Substitutions in a nanobody directed at a bacterial SCP2 domain

The target is an SCP2 domain-containing protein from unclassified bacteria.

Target sequence: MADLSNVKMEELVKGLSKIAKKDVEGKYSFDVTVFDDAGNESLKCGIVFDNGAVEVRDGESGEDDAVLFHIKKGGVETMKAMQIDGLEAAMRFMFDGSIYTTNPAGAEKWFQIFELGEAALEKALS

Starting nanobody, numbered sequentially along the chain: QVQLVESGGGLVQAGGTLKLSCAASGSISSLNAMAWYRQAPGKQRELVASILNFGSTYYADSVKGRFTISKDNAENTLYLRMNSLKPEDTAVYYCKALKLFPDPREDYWGQGTQVTVSS

All structures and effects described here come from computational prediction, and none has been measured.

The first candidate carries A33G in CDR1, where the binder's Ala33 rests against the target's Phe95. It ranks about level with the starting design, which remains the current lead. Glycine only grazes Phe95, and the binder's Leu52 now meets that ring while some packing elsewhere is lost. The alanine methyl group appears dispensable.

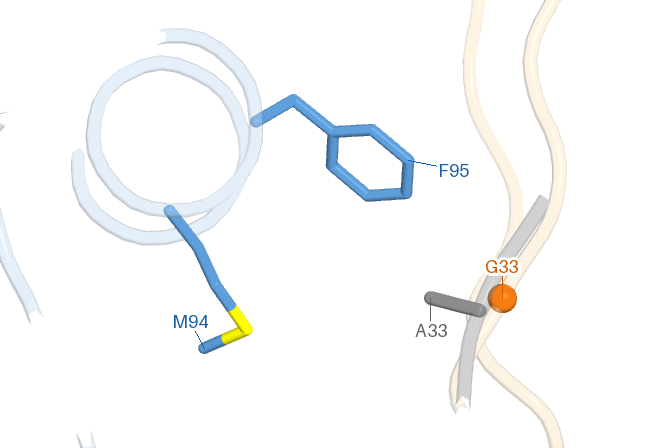
A33G beside the target's Met94 and Phe95, with the old side chain in gray, the new one in orange and target residues in blue. Dashes in these pictures mark polar contacts in a single prediction; the text counts only contacts that most of the models share.

Y58A removes a CDR2 aromatic ring that lies against the target's Glu88 and Met91. The substitution is predicted to boost binding greatly, and this candidate becomes the current lead. Alanine still touches both residues, although the binder's Leu52 loses contact with the target's Glu108. Since a methyl group reaches the same partners, the tyrosine may have been too bulky to sit comfortably against this helix.

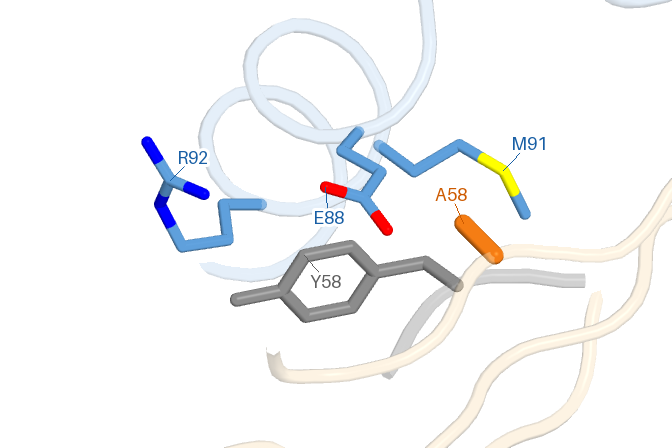
Y58A with the target's Glu88, Met91 and Arg92.

On this background, A35D puts a carboxylate where the binder's Ala35, in CDR1, touches the target's Phe95. The candidate ranks far worse, and no reliable binding pose emerges. A likely cause is the cost of withdrawing a charged group from water and pressing it against a nonpolar ring.

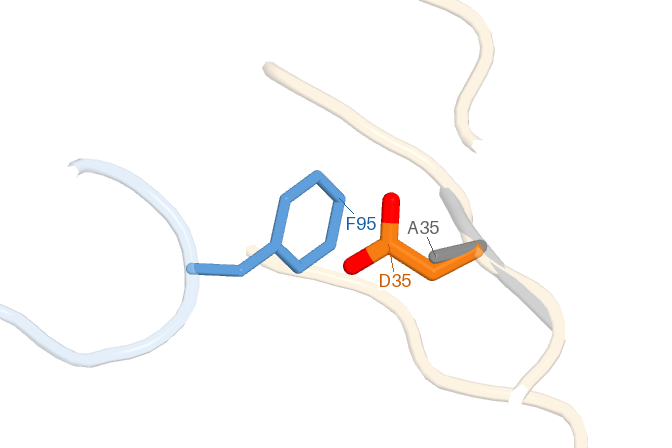
A35D superimposed on the earlier design's pose, with the target's Phe95.

A33I places a branched hydrocarbon at the other CDR1 alanine that touches the target's Phe95. Predicted binding diminishes sharply, and the nanobody cannot be placed with confidence. Isoleucine is chemically suited to an aromatic neighbour, so its size is the more probable obstacle.

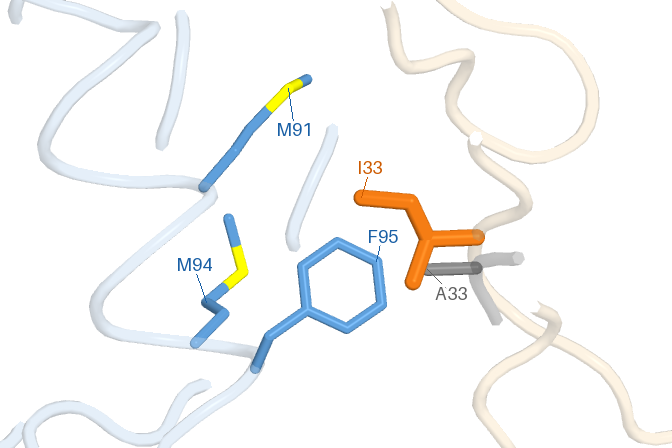
A33I near the target's Met91, Met94 and Phe95.

With A33Y, the same alanine beside the target's Phe95 gives way to an aromatic ring. This candidate also ranks far below the current lead and has no dependable pose. Aromatic rings can stack favorably, but the tolerance of glycine and the results for isoleucine and tyrosine suggest that there is too little room here.

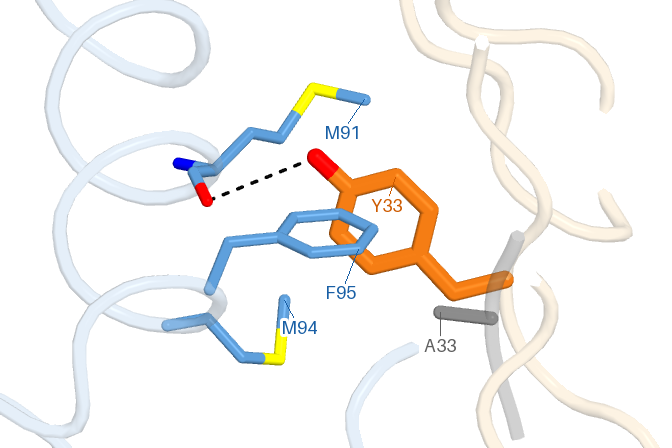
A33Y near the target's Met91, Met94 and Phe95.

In CDR2, S50P replaces a serine that also borders the target's Phe95. The ranking is essentially unchanged, and the current lead is kept. Proline retains that contact and reaches the target's Met91, while the binder's Ala58 loses its own contact with Met91. A compact side chain seems acceptable here even without a hydroxyl group.

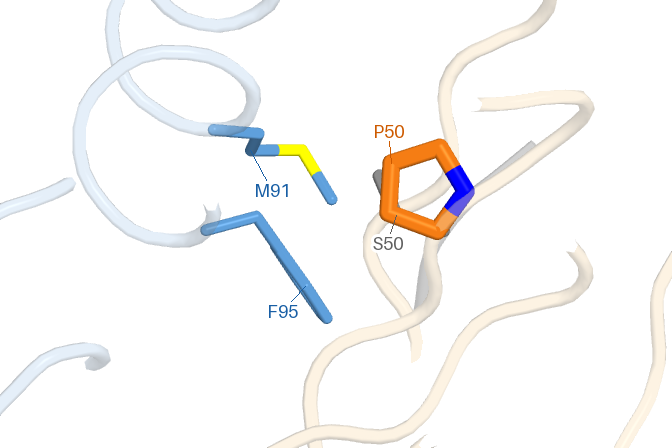
S50P with the target's Met91 and Phe95.

S50L exchanges that serine, next to the target's Phe95, for a longer nonpolar residue. It is predicted to diminish binding. Leucine touches the target's Met91 and Phe95, the binder's Ser56 gains contact with Met91, and the backbone of the binder's Tyr59 forms a hydrogen bond to the target's Arg92. These gains do not explain the decline, though the extra bulk may force a less favorable fit.

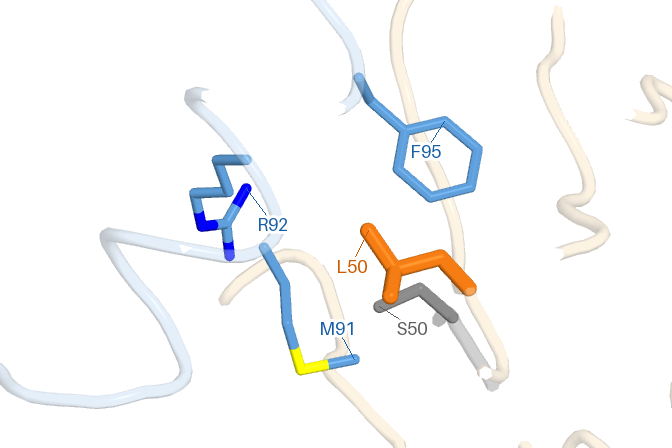
S50L with the target's Met91, Arg92 and Phe95.

N32T alters a CDR1 asparagine that only brushes the target's Pro104. The candidate ranks on a par with the current lead and is not carried forward. Threonine sits more fully against Pro104, but this closer contact brings no evident benefit.

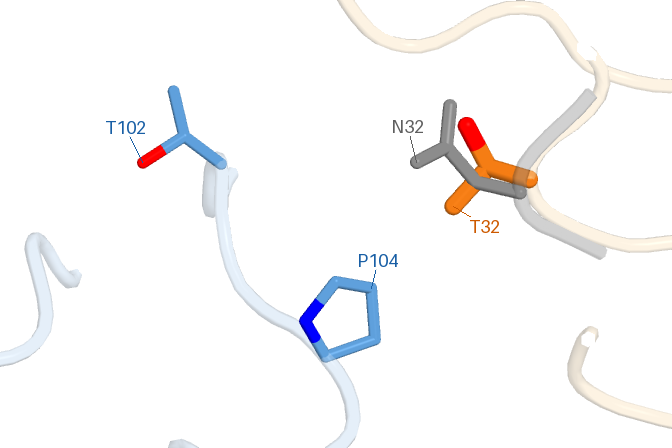
N32T beside the target's Thr102 and Pro104.

A35Y returns to the binder's Ala35, whose methyl group meets the target's Phe95. A large loss of binding is predicted, with no credible pose for the complex. Aspartate and tyrosine differ chemically but are both larger than alanine, so a tight space could account for both results.

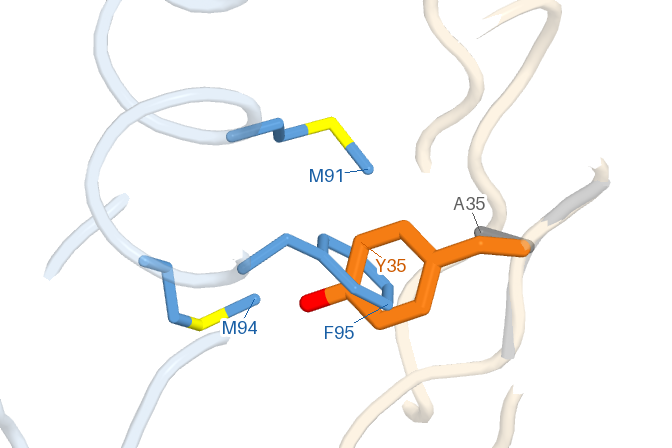
A35Y overlaid on the earlier design's pose, with the target's Met91, Met94 and Phe95.

F54W enlarges a CDR2 ring that lies across the target's Pro104, Ala105 and Glu108. Predicted binding holds steady, and the current lead stands. Tryptophan keeps these contacts and adds a hydrogen bond to Glu108. The site evidently accommodates a larger ring, and the new bond may do little more than replace one that the glutamate makes with water.

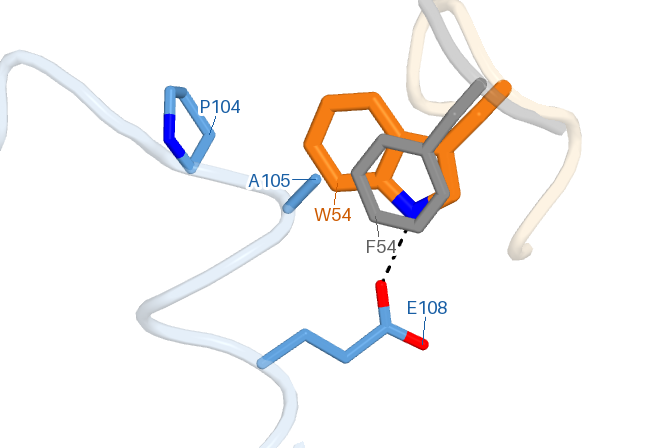
F54W against the target's Pro104, Ala105 and Glu108.

S50R introduces a long, positively charged side chain in place of the binder's serine beside the target's Phe95. The candidate ranks much worse, and its placement on the target is uncertain. The progression from proline through leucine to arginine suggests a size limit, probably compounded here by a charge in nonpolar surroundings.

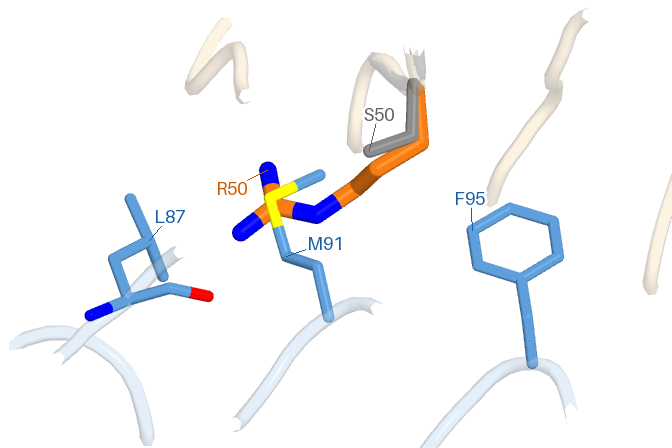
S50R superimposed on the earlier design's pose, with the target's Leu87, Met91 and Phe95.

I51V shortens a CDR2 residue that has only marginal contact with the target's Met91. The ranking hardly moves, so isoleucine is retained. Valine is just as peripheral, which suggests that the missing carbon contributes little to the interface.

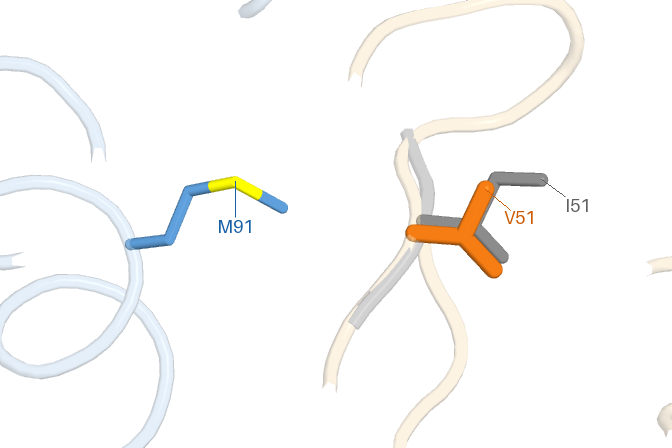
I51V near the target's Met91.

At the adjacent position, L52S replaces a leucine that nestles against the target's Met91, Met94 and Pro104. This substitution is predicted to diminish binding severely, and it leaves no trustworthy pose. Leucine spans nonpolar side chains from separate helices, and a short, polar serine probably cannot fill the space between them.

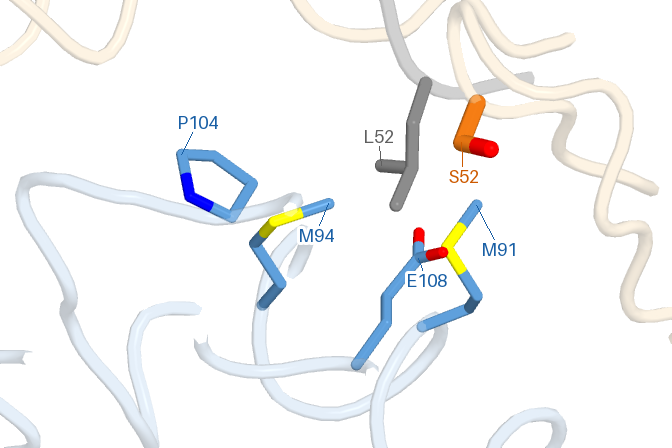
L52S with the target's Met91, Met94, Pro104 and Glu108.

T57Q lengthens a CDR2 residue that skims the target's Met91. The candidate ranks neither better nor worse to any clear degree, and it is set aside. Glutamine makes only glancing contact with the target's Leu87 and Met91, as would be expected at the margin of the interface.

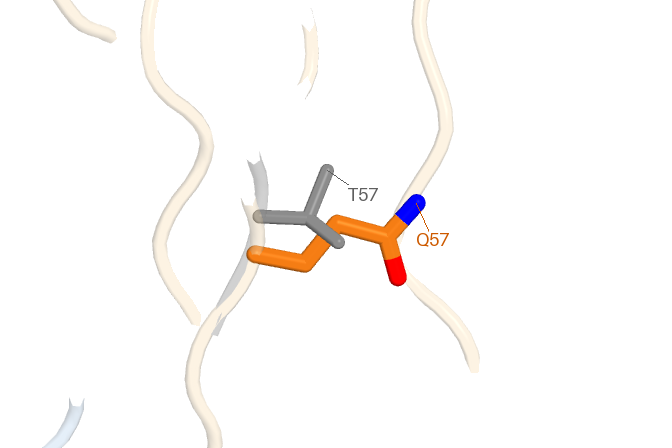
T57Q, with no target residue close enough to be drawn.

In CDR3, L100H changes a leucine whose side chain touches the target's Met94 and Pro104 and whose backbone forms a hydrogen bond with the target's Tyr100. The result ranks far worse. Histidine holds no stable contact with the target. The binder's Phe101 also parts from the target's Thr102, and the salt bridge between the binder's Asp103 and the target's Lys72 disappears. Leucine thus appears to anchor the loop on a nonpolar patch that suits a flat, polar imidazole poorly.

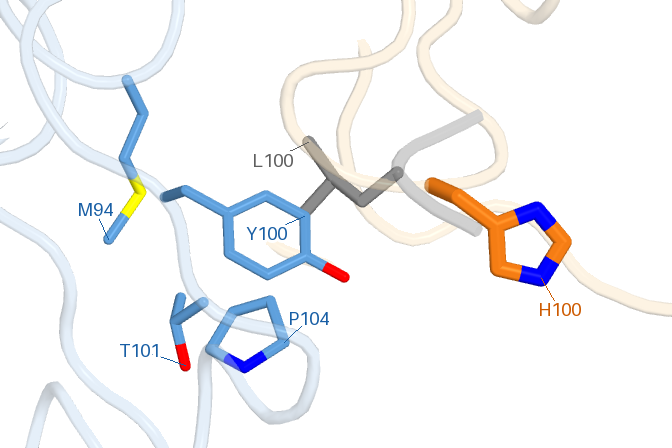
L100H with the target's Met94, Tyr100, Thr101 and Pro104.

N32S shortens the CDR1 asparagine that lightly touches the target's Pro104. It is predicted to boost binding, and the candidate becomes the current lead, now carrying Y58A+N32S. Serine itself makes no persistent contact with the target. The binder's Leu100 gains packing against the target's Tyr100, while the binder's Asp103 loses its salt bridge to the target's Lys72. Because threonine touches Pro104 without benefit, the gain is probably indirect, with the smaller serine perhaps allowing CDR3 to settle differently.

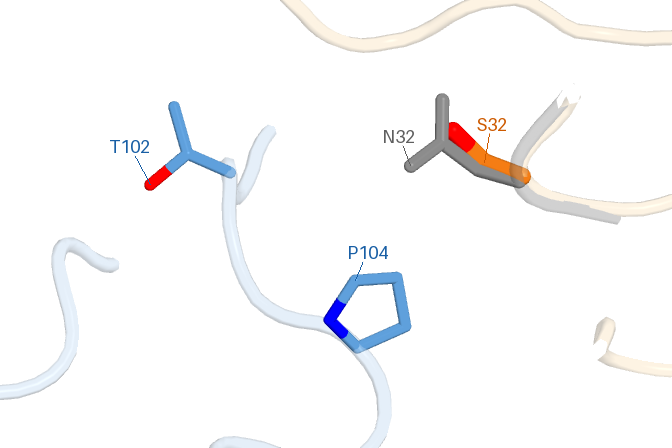
N32S beside the target's Thr102 and Pro104.

A58D adds a negative charge to CDR2, where the binder's Ala58 meets the target's Glu88 and Met91. The candidate ranks worse than the current lead, and alanine stays. Aspartate keeps those contacts and forms a salt bridge with the target's Arg92, which also bonds to the backbone of the binder's Tyr59. However, the new carboxylate lies near Glu88, and the binder's Lys64 comes close to the like charge of Arg92. The binder's Leu52 and Leu100 lose contact with the target's Pro104 and Tyr100, respectively. Repulsion and lost packing plausibly outweigh the gains, even though the binder's Asp61 no longer sits near Glu88.

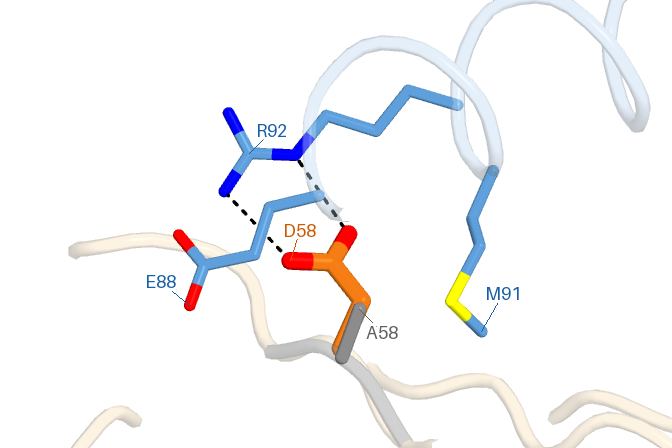
A58D with the target's Glu88, Met91 and Arg92.

A33Y is next made on the Y58A+N32S background, where the binder's Ala33 still touches the target's Phe95. Once again predicted binding falls steeply, and no convincing pose is found. Shortening the neighbouring residue apparently does not make room for the ring.

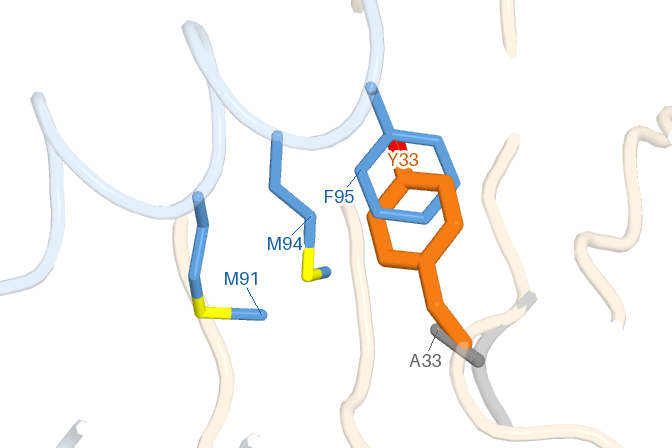
A33Y overlaid on the earlier design's pose, with the target's Met91, Met94 and Phe95.

The best design overall is Y58A+N32S. It ranks far better than the starting nanobody, and its interface is predicted with moderate confidence.

Final sequence: QVQLVESGGGLVQAGGTLKLSCAASGSISSLSAMAWYRQAPGKQRELVASILNFGSTAYADSVKGRFTISKDNAENTLYLRMNSLKPEDTAVYYCKALKLFPDPREDYWGQGTQVTVSS

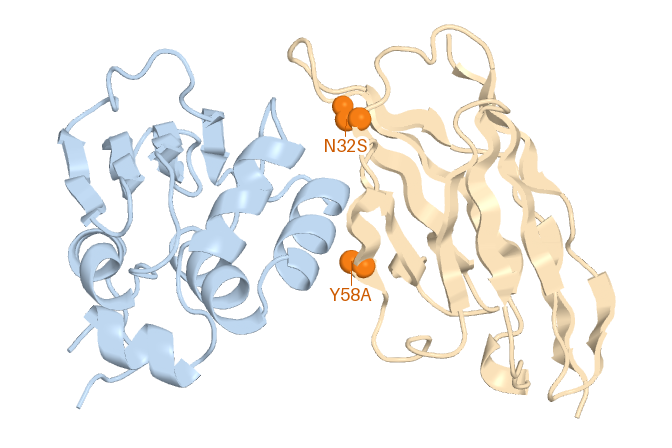
The final complex, with the target in pale blue, the binder in pale orange and the side chains that differ from the start as orange spheres.

The predictions favor a binder that leaves room for the target's Phe95 and covers the nearby nonpolar surface formed by Met91, Met94 and Pro104. Around Phe95, the binder needs small side chains: alanine or glycine at position 33, alanine at 35, and serine or proline at 50. The binder's Leu52 and Leu100 appear to carry much of the hydrophobic packing, and either phenylalanine or tryptophan serves at 54. The modelled interface also includes hydrogen bonds from the binder's Lys96 and Arg105 to the target backbone around Phe95, although these are not tested by substitution.

Toward the edges, the predictions favor a small, uncharged alanine at binder position 58, facing the target's Glu88 and Met91, and serine at 32, while the changes tried at 51 and 57 matter little. They disfavor bulk or charge beside the target's Phe95, polar replacements for the binder's Leu52 and Leu100, and tyrosine or aspartate at binder position 58. Added contacts alone are a poor guide on this surface, where both predicted gains come from making a side chain smaller.